Mutating a minibinder against the CBM20 domain of a GPCPD1 homolog

The target is the CBM20 domain of putative glycerophosphocholine phosphodiesterase GPCPD1 homolog 1 from Caenorhabditis elegans.

Target sequence: MDQDYKAHFKVFCSEVREWEKIHVVGSLPVLGEWNPRKSFPLTKSTDEENTFHAIVSVPSSIKEFNFRYIRVMYLDPSENNTSEPIMVLSKWETFNNARTCLIGVESQDGVARKNITDQFGS

Starting minibinder: PPPVSKIIGDNVIIIQDNDDLVERVRKVAEKYGLTGQQVYDWVKKNGLPESEEEVEEFGKEFQ

Modelled complex:
């Protein structure tokens, strides 16, 4: 029986504006397969300034995935009937190589969790 | 792979590394009560505004 791993993302970003959100986009389907429209949203921390986090379930068959953080702003519709808000992508991390998470099957002994801590843009 | 150019499609507007323009878009939408769809449609037809005059014309077209 395969067991999903929980990827715990924690990202610091002092440049994020109050009307912006941080998302993670990446190679996995749950991360949108590099389509920013399908990226996974991070939640702003209530306890720590300029900190955003998310927990993403990753199938145990996945040994490695790649990702980047993005800053986005939604232009929310002023009408209740609009089904798809417009996303403005204000910053996509541009350093040469995407970030890599390596997930080991051996961690089944006690941990089905990976902690990922980053600073946006670094 | 990261985008590094302006791309408009799939209800996404990409304004990479131009926080001033992002803020101008947000402020015009707020000032003129524009929906996200109105902003997207304008940008798709006309391109991203490059001057303060274009930003104001953009907002006024939806009055």
């Amino acid at each position: 029986m395969d067991q999903d791993y929980k990827a715990h993302f924690k990202v610091f970003c002092s440049e994020v504006r109050e009307w912006e959100k941080i998302h993670v986009v990446g190679s996995l389907p749950v991360l949108g397969e590099w389509n920013p429209r399908k990226s996974f949203p991070l939640t702003k921390s209530t306890d720590e300034e300029n900190t955003f986090h998310a927990i993403v379930s990753v199938p145990s068959s996945i040994k490695e995935f790649n990702f980047r953080y993005i800053r986005v702003m939604y232009l929310d519709p002023s009408e209740n009937n609009t089904s798809e808000p417009i996303m403005v992508l204000s910053k996509w991390e541009t350093f040469n190589n995407a970030r890599t998470c390596l997930i080991g099957v051996e961690s089944q002994d006690g941990v089905a969790r990976k902690n990922i801590t980053d600073q946006f843009g670094s | 792979p990261p985008p590094v150019s302006k791309i408009i499609g799939d209800n996404v507007i990409i304004i990479q590394d131009n926080d001033d323009l992002v803020e101008r878009v947000r402020k015009v939408a707020e000032k003129y009560g524009l929906t996200g769809q109105q902003v997207y449609d304008w940008v798709k037809k006309n391109g991203l505004p490059e001057s303060e005059e274009e930003v104001e014309e953009f907002g006024k077209e939806f009055q």

Every structure here, and every gain, loss or tie in binding, is a computational estimate rather than a measurement.

Trial 1. Bearing the P1→N substitution, the binder is predicted to bind with about the same strength. The N-terminal proline rests against target W34, whereas asparagine leaves that ring and only grazes target R68 and N96. New contacts elsewhere, including binder V12 against target P36 and L89, may offset the loss. The starting design remains the current lead.

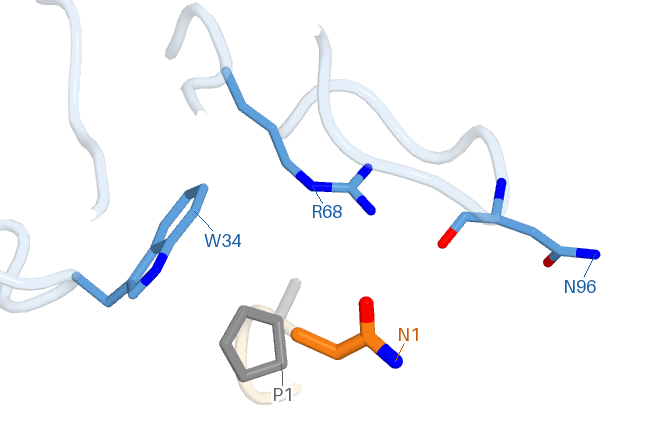
P1→N beside target W34, R68 and N96, with the old side chain gray, the new one orange and the target's residues blue. Throughout, dashed lines are the polar contacts of just the one model drawn; some don't hold up in repeat predictions, and the text doesn't count them.

Trial 2. V4→P + N11→G, within the binding region, favors binding in the model. Binder V4 only brushes target T94, while proline settles against target W92, a common pairing of rings. Glycine gives up the asparagine's hydrogen bond to target E84 and its packing against I86, but keeps the main-chain pairing with M87 and adds a backbone hydrogen bond to R37. This trial alone cannot divide the credit, and both mutations pass into the current lead.

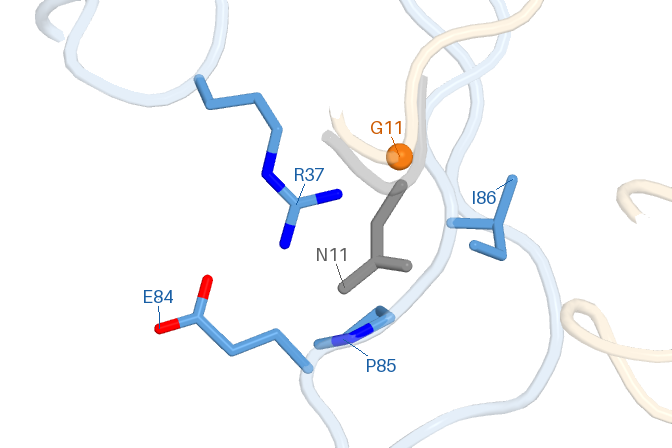
N11→G with target R37, E84, P85 and I86.

Trial 3. With T35→K, the modelled interaction is essentially undisturbed. The binder's loop threonine hardly reaches target D76, and the longer lysine lies against target P77 and S78. A flexible side chain on a loop at the rim probably buries too little to matter, and the current lead keeps T35.

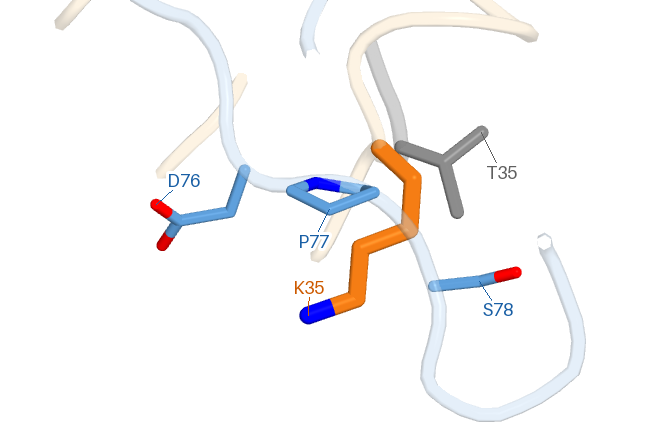
T35→K with target D76, P77 and S78.

Trial 4. If the current lead is edited by P4→I, it is expected to bind less strongly. Proline sits against target W92, but isoleucine finds no lasting partner. The binder's N-terminus rearranges: P1 and P2 replace P3 and P4 on that tryptophan, and P1 loses both its contact with target W34 and its hydrogen bond to target R68. Hydrophobicity alone seems insufficient here, and P4 stays.

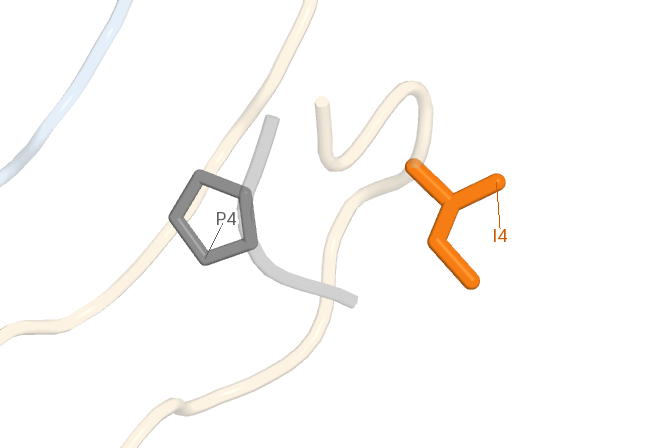
P4→I, with the old binder laid onto the new pose and no target residue near enough to draw.

Trial 5. Carrying P1→N + E52→P, the binder has about the same predicted affinity. This time asparagine does what P1 does, lying against target W34 and bonding through its backbone to R68. Binder position 52, in the third helix, makes no stable target contact as either residue. The salt bridge from binder E23 to target R17 disappears while other contacts form, with no net effect. Neither mutation is kept.

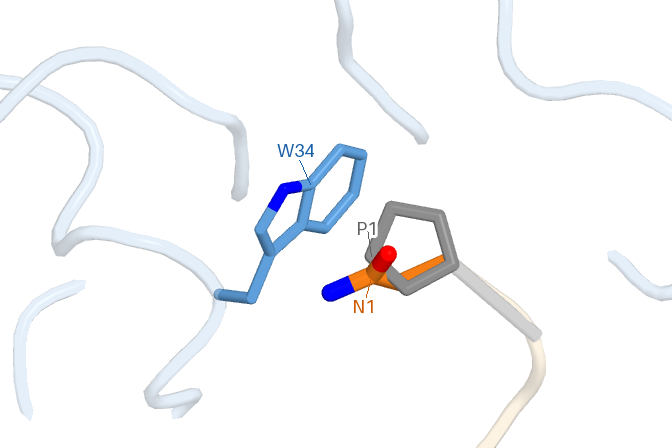
P1→N next to target W34.

Trial 6. I8→V + T35→S, both in binder loops, has a neutral influence on computed binding. Position 8 has no steady hold on the target before or after, and serine trades the threonine's glancing contact with target D76 for packing against P77. The hydrogen bond to target R37 moves from the backbone of binder G11 to that of D10, apparently an even exchange. The current lead stands.

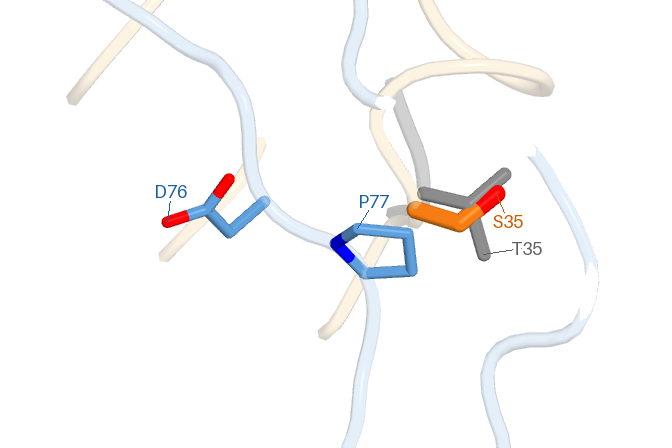
T35→S with target D76 and P77.

Trial 7. Under P1→N + T35→S, the predicted interaction is much as before. Asparagine preserves the contacts with target W34 and R68, and serine, like threonine, only skims target D76. The bond to R68 uses the binder's backbone, which may explain why either side chain serves at position 1. Both mutations are set aside.

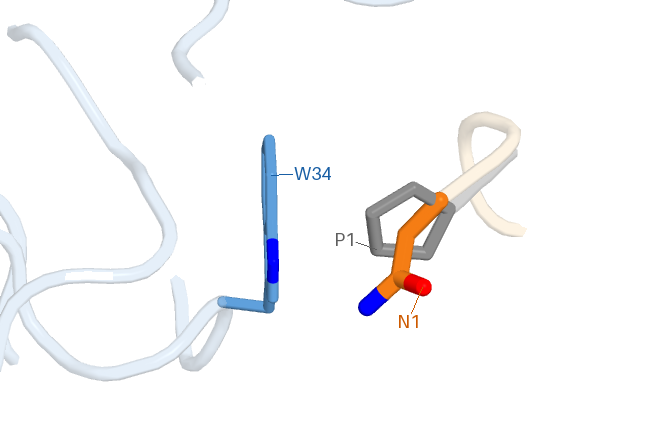
P1→N shown with target W34.

Trial 8. If the binder is edited by F58→M, it is predicted to bind more strongly. Neither residue, in the third helix, makes a lasting contact with the target. The only gain is a backbone hydrogen bond from binder D10 to target R37, which also appears in several neutral trials, so the contacts do not explain the result. Flexible methionine might let the binder's helices settle differently, but that is conjecture. M58 joins the current lead.

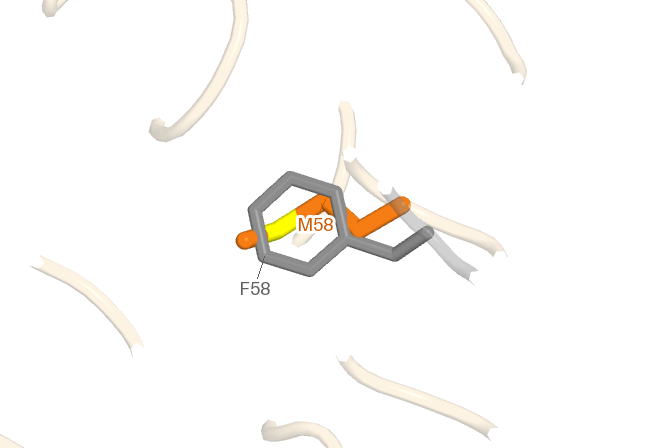
F58→M, with no target residue close enough to be drawn.

Trial 9. Bearing D10→G + K27→E, the binder holds the target with roughly unchanged strength in the model. Glycine keeps the backbone hydrogen bond to target R37, suggesting that the aspartate's charge is dispensable. Binder position 27, in the first helix, engages the target as neither lysine nor glutamate, which fits the tolerance of a charge reversal. The current lead is unchanged.

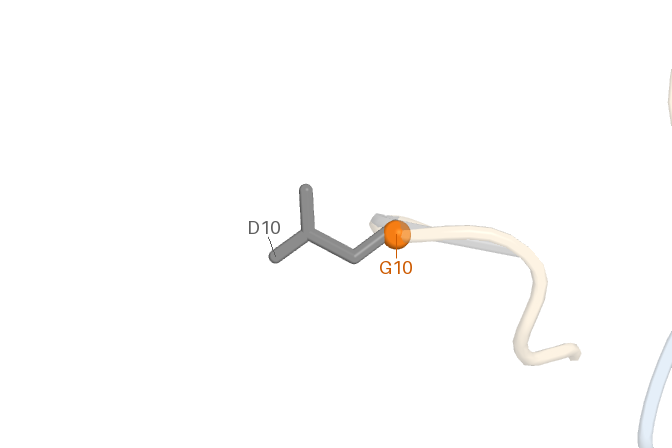
D10→G, with no target residue within drawing distance.

Trial 10. P4→F + Q37→W, within the binding region, has little net influence on predicted binding. Phenylalanine keeps the contact with target W92 and also reaches P36. In the binder's second helix, Q37 scarcely meets target I86, whereas tryptophan packs against it and hydrogen-bonds to target S83 and the backbone of E84. Against that, binder P3 leaves target W92, and the hydrogen bonds from binder P1 to target R68 and from binder D10 to target R37 are lost. Gains and losses may cancel, and one mutation could be masking the other. Neither is carried forward.

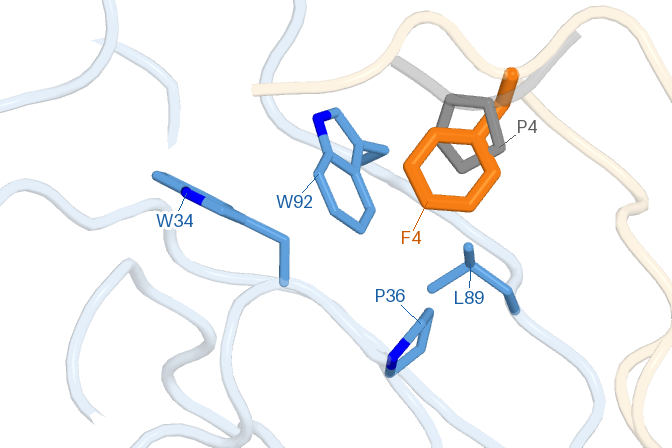
P4→F with target W34, P36, L89 and W92.

Trial 11. Due to G11→N, the modelled interaction is undermined. Restoring asparagine recovers packing against target I86 and retains the backbone bonds to R37 and M87, though neighbouring binder D10 loses its own bond to R37. That loss also occurs in neutral trial 10, so it is an incomplete explanation. Glycine may let the loop enter the binder's strand with less strain. This reversion isolates one half of trial 2 and supports keeping G11.

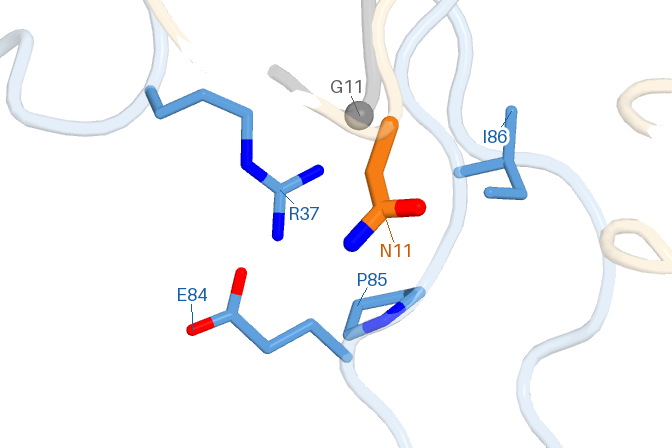
G11→N with target R37, E84, P85 and I86.

Trial 12. If the current lead takes P3→I, it is expected to bind about as strongly. Proline touches target W92 and T94, while isoleucine keeps only W92. Backbone hydrogen bonds appear from binder P1 to target W92 and from binder G36 to target D76, without improving the outcome. Proline seems unnecessary at position 3, but the current lead stays as it is.

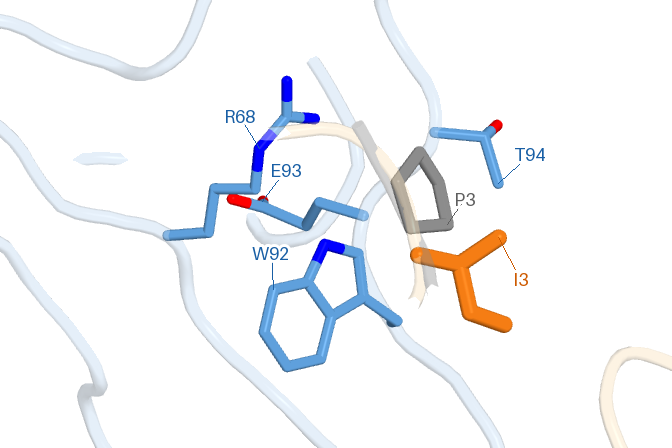
P3→I with target R68, W92, E93 and T94.

Trial 13. With the P4→V substitution, the binder is predicted to bind less strongly. Valine still lies against target W92, but binder P1 loses its hold on target W34 and its bond to R68, as in trial 4. Both β-branched replacements thus disturb the N-terminus, suggesting that proline helps set the path of the chain as well as touching the tryptophan. This isolates the other half of trial 2, and P4 is retained.

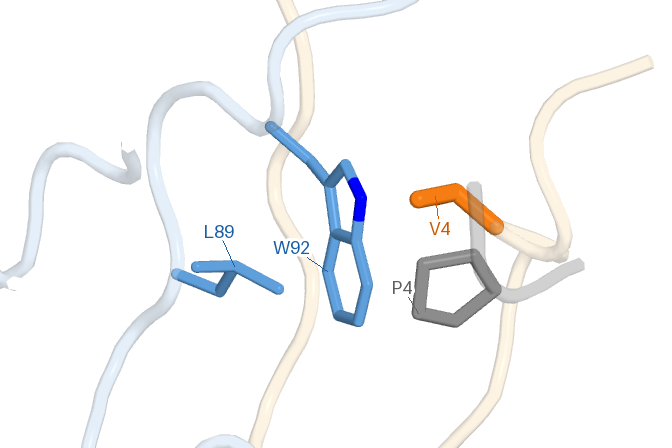
P4→V with target L89 and W92.

Trial 14. I15→T, just past the binder's strand, disfavors binding in the model. The main-chain pairing with target L89 survives, but the smaller, more polar threonine no longer packs against V88. Next door, binder Q16 loses its contact with target K91 and its hydrogen bond to the backbone of W92, and the bond from binder D10 to target R37 also goes. Isoleucine probably anchors this stretch by covering a nonpolar patch, and the current lead keeps it.

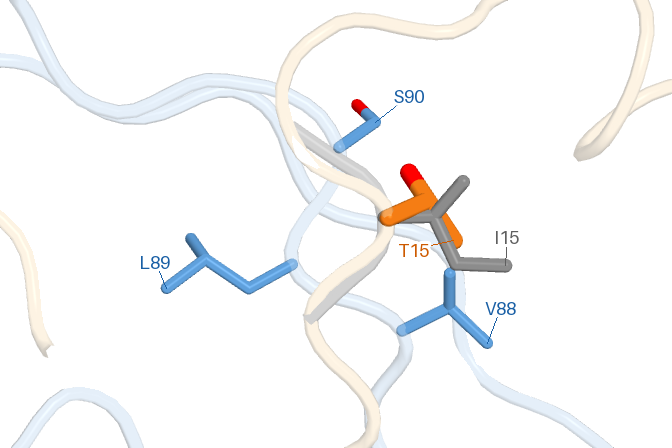
I15→T with target V88, L89 and S90.

Trial 15. Due to P3→A, the predicted interaction is reinforced. Alanine keeps the proline's contact with target W92, gives up T94 and adds nothing new, so the contacts do not account for the gain. Isoleucine also removes the proline, yet is neutral, so any benefit may lie in a small side chain letting binder P4 seat more comfortably. A3 enters the current lead.

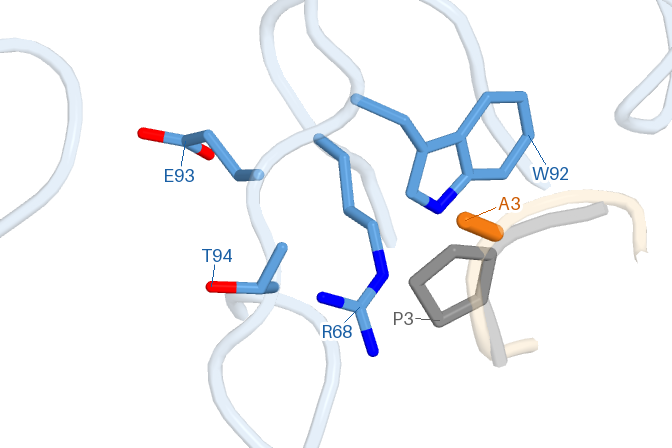
P3→A with target R68, W92, E93 and T94.

The best design overall carries P3→A + V4→P + N11→G + F58→M. It is predicted to be a far better binder than the starting design, and its interface is modelled with confidence.

Final sequence: PPAPSKIIGDGVIIIQDNDDLVERVRKVAEKYGLTGQQVYDWVKKNGLPESEEEVEEMGKEFQ

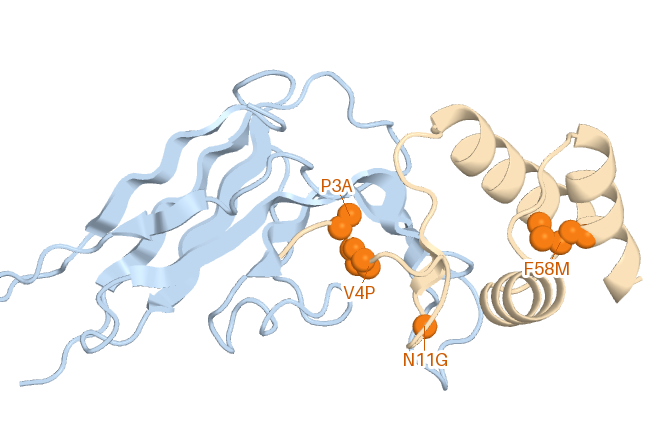
The whole final complex, with the target pale blue, the binder pale orange and the side chains that differ from the start as orange spheres.

The predictions favor a binder that pairs its backbone with the target's strand: binder G11, I13, I15 and D17 hydrogen-bond along target M87, L89 and S90. Nonpolar side chains cover this pairing, with binder I13, I14 and I15 against target I86, L89 and V88 respectively. Beyond it, binder Q16 meets target K91 and W92, and binder D17 and D19 form salt bridges with target K91 and R71. The binder's helices bring V22, E23 and R26 onto the patch formed by target W19 and M73, and V39 and Y40 onto target L75 and I86. Of these binder positions only 11 and 15 are varied, so the others' roles rest on modelled contacts alone.

Where the binder is varied, the predictions prefer a small alanine at 3 and proline at 4 against target W92, glycine at 11, the bulky nonpolar isoleucine at 15 and, for unclear reasons, methionine at 58. They disfavor valine or isoleucine at 4, asparagine at 11 and threonine at 15. Designs that add peripheral contacts from positions 35 or 37 show no predicted gain, so touching more of this target is not by itself enough.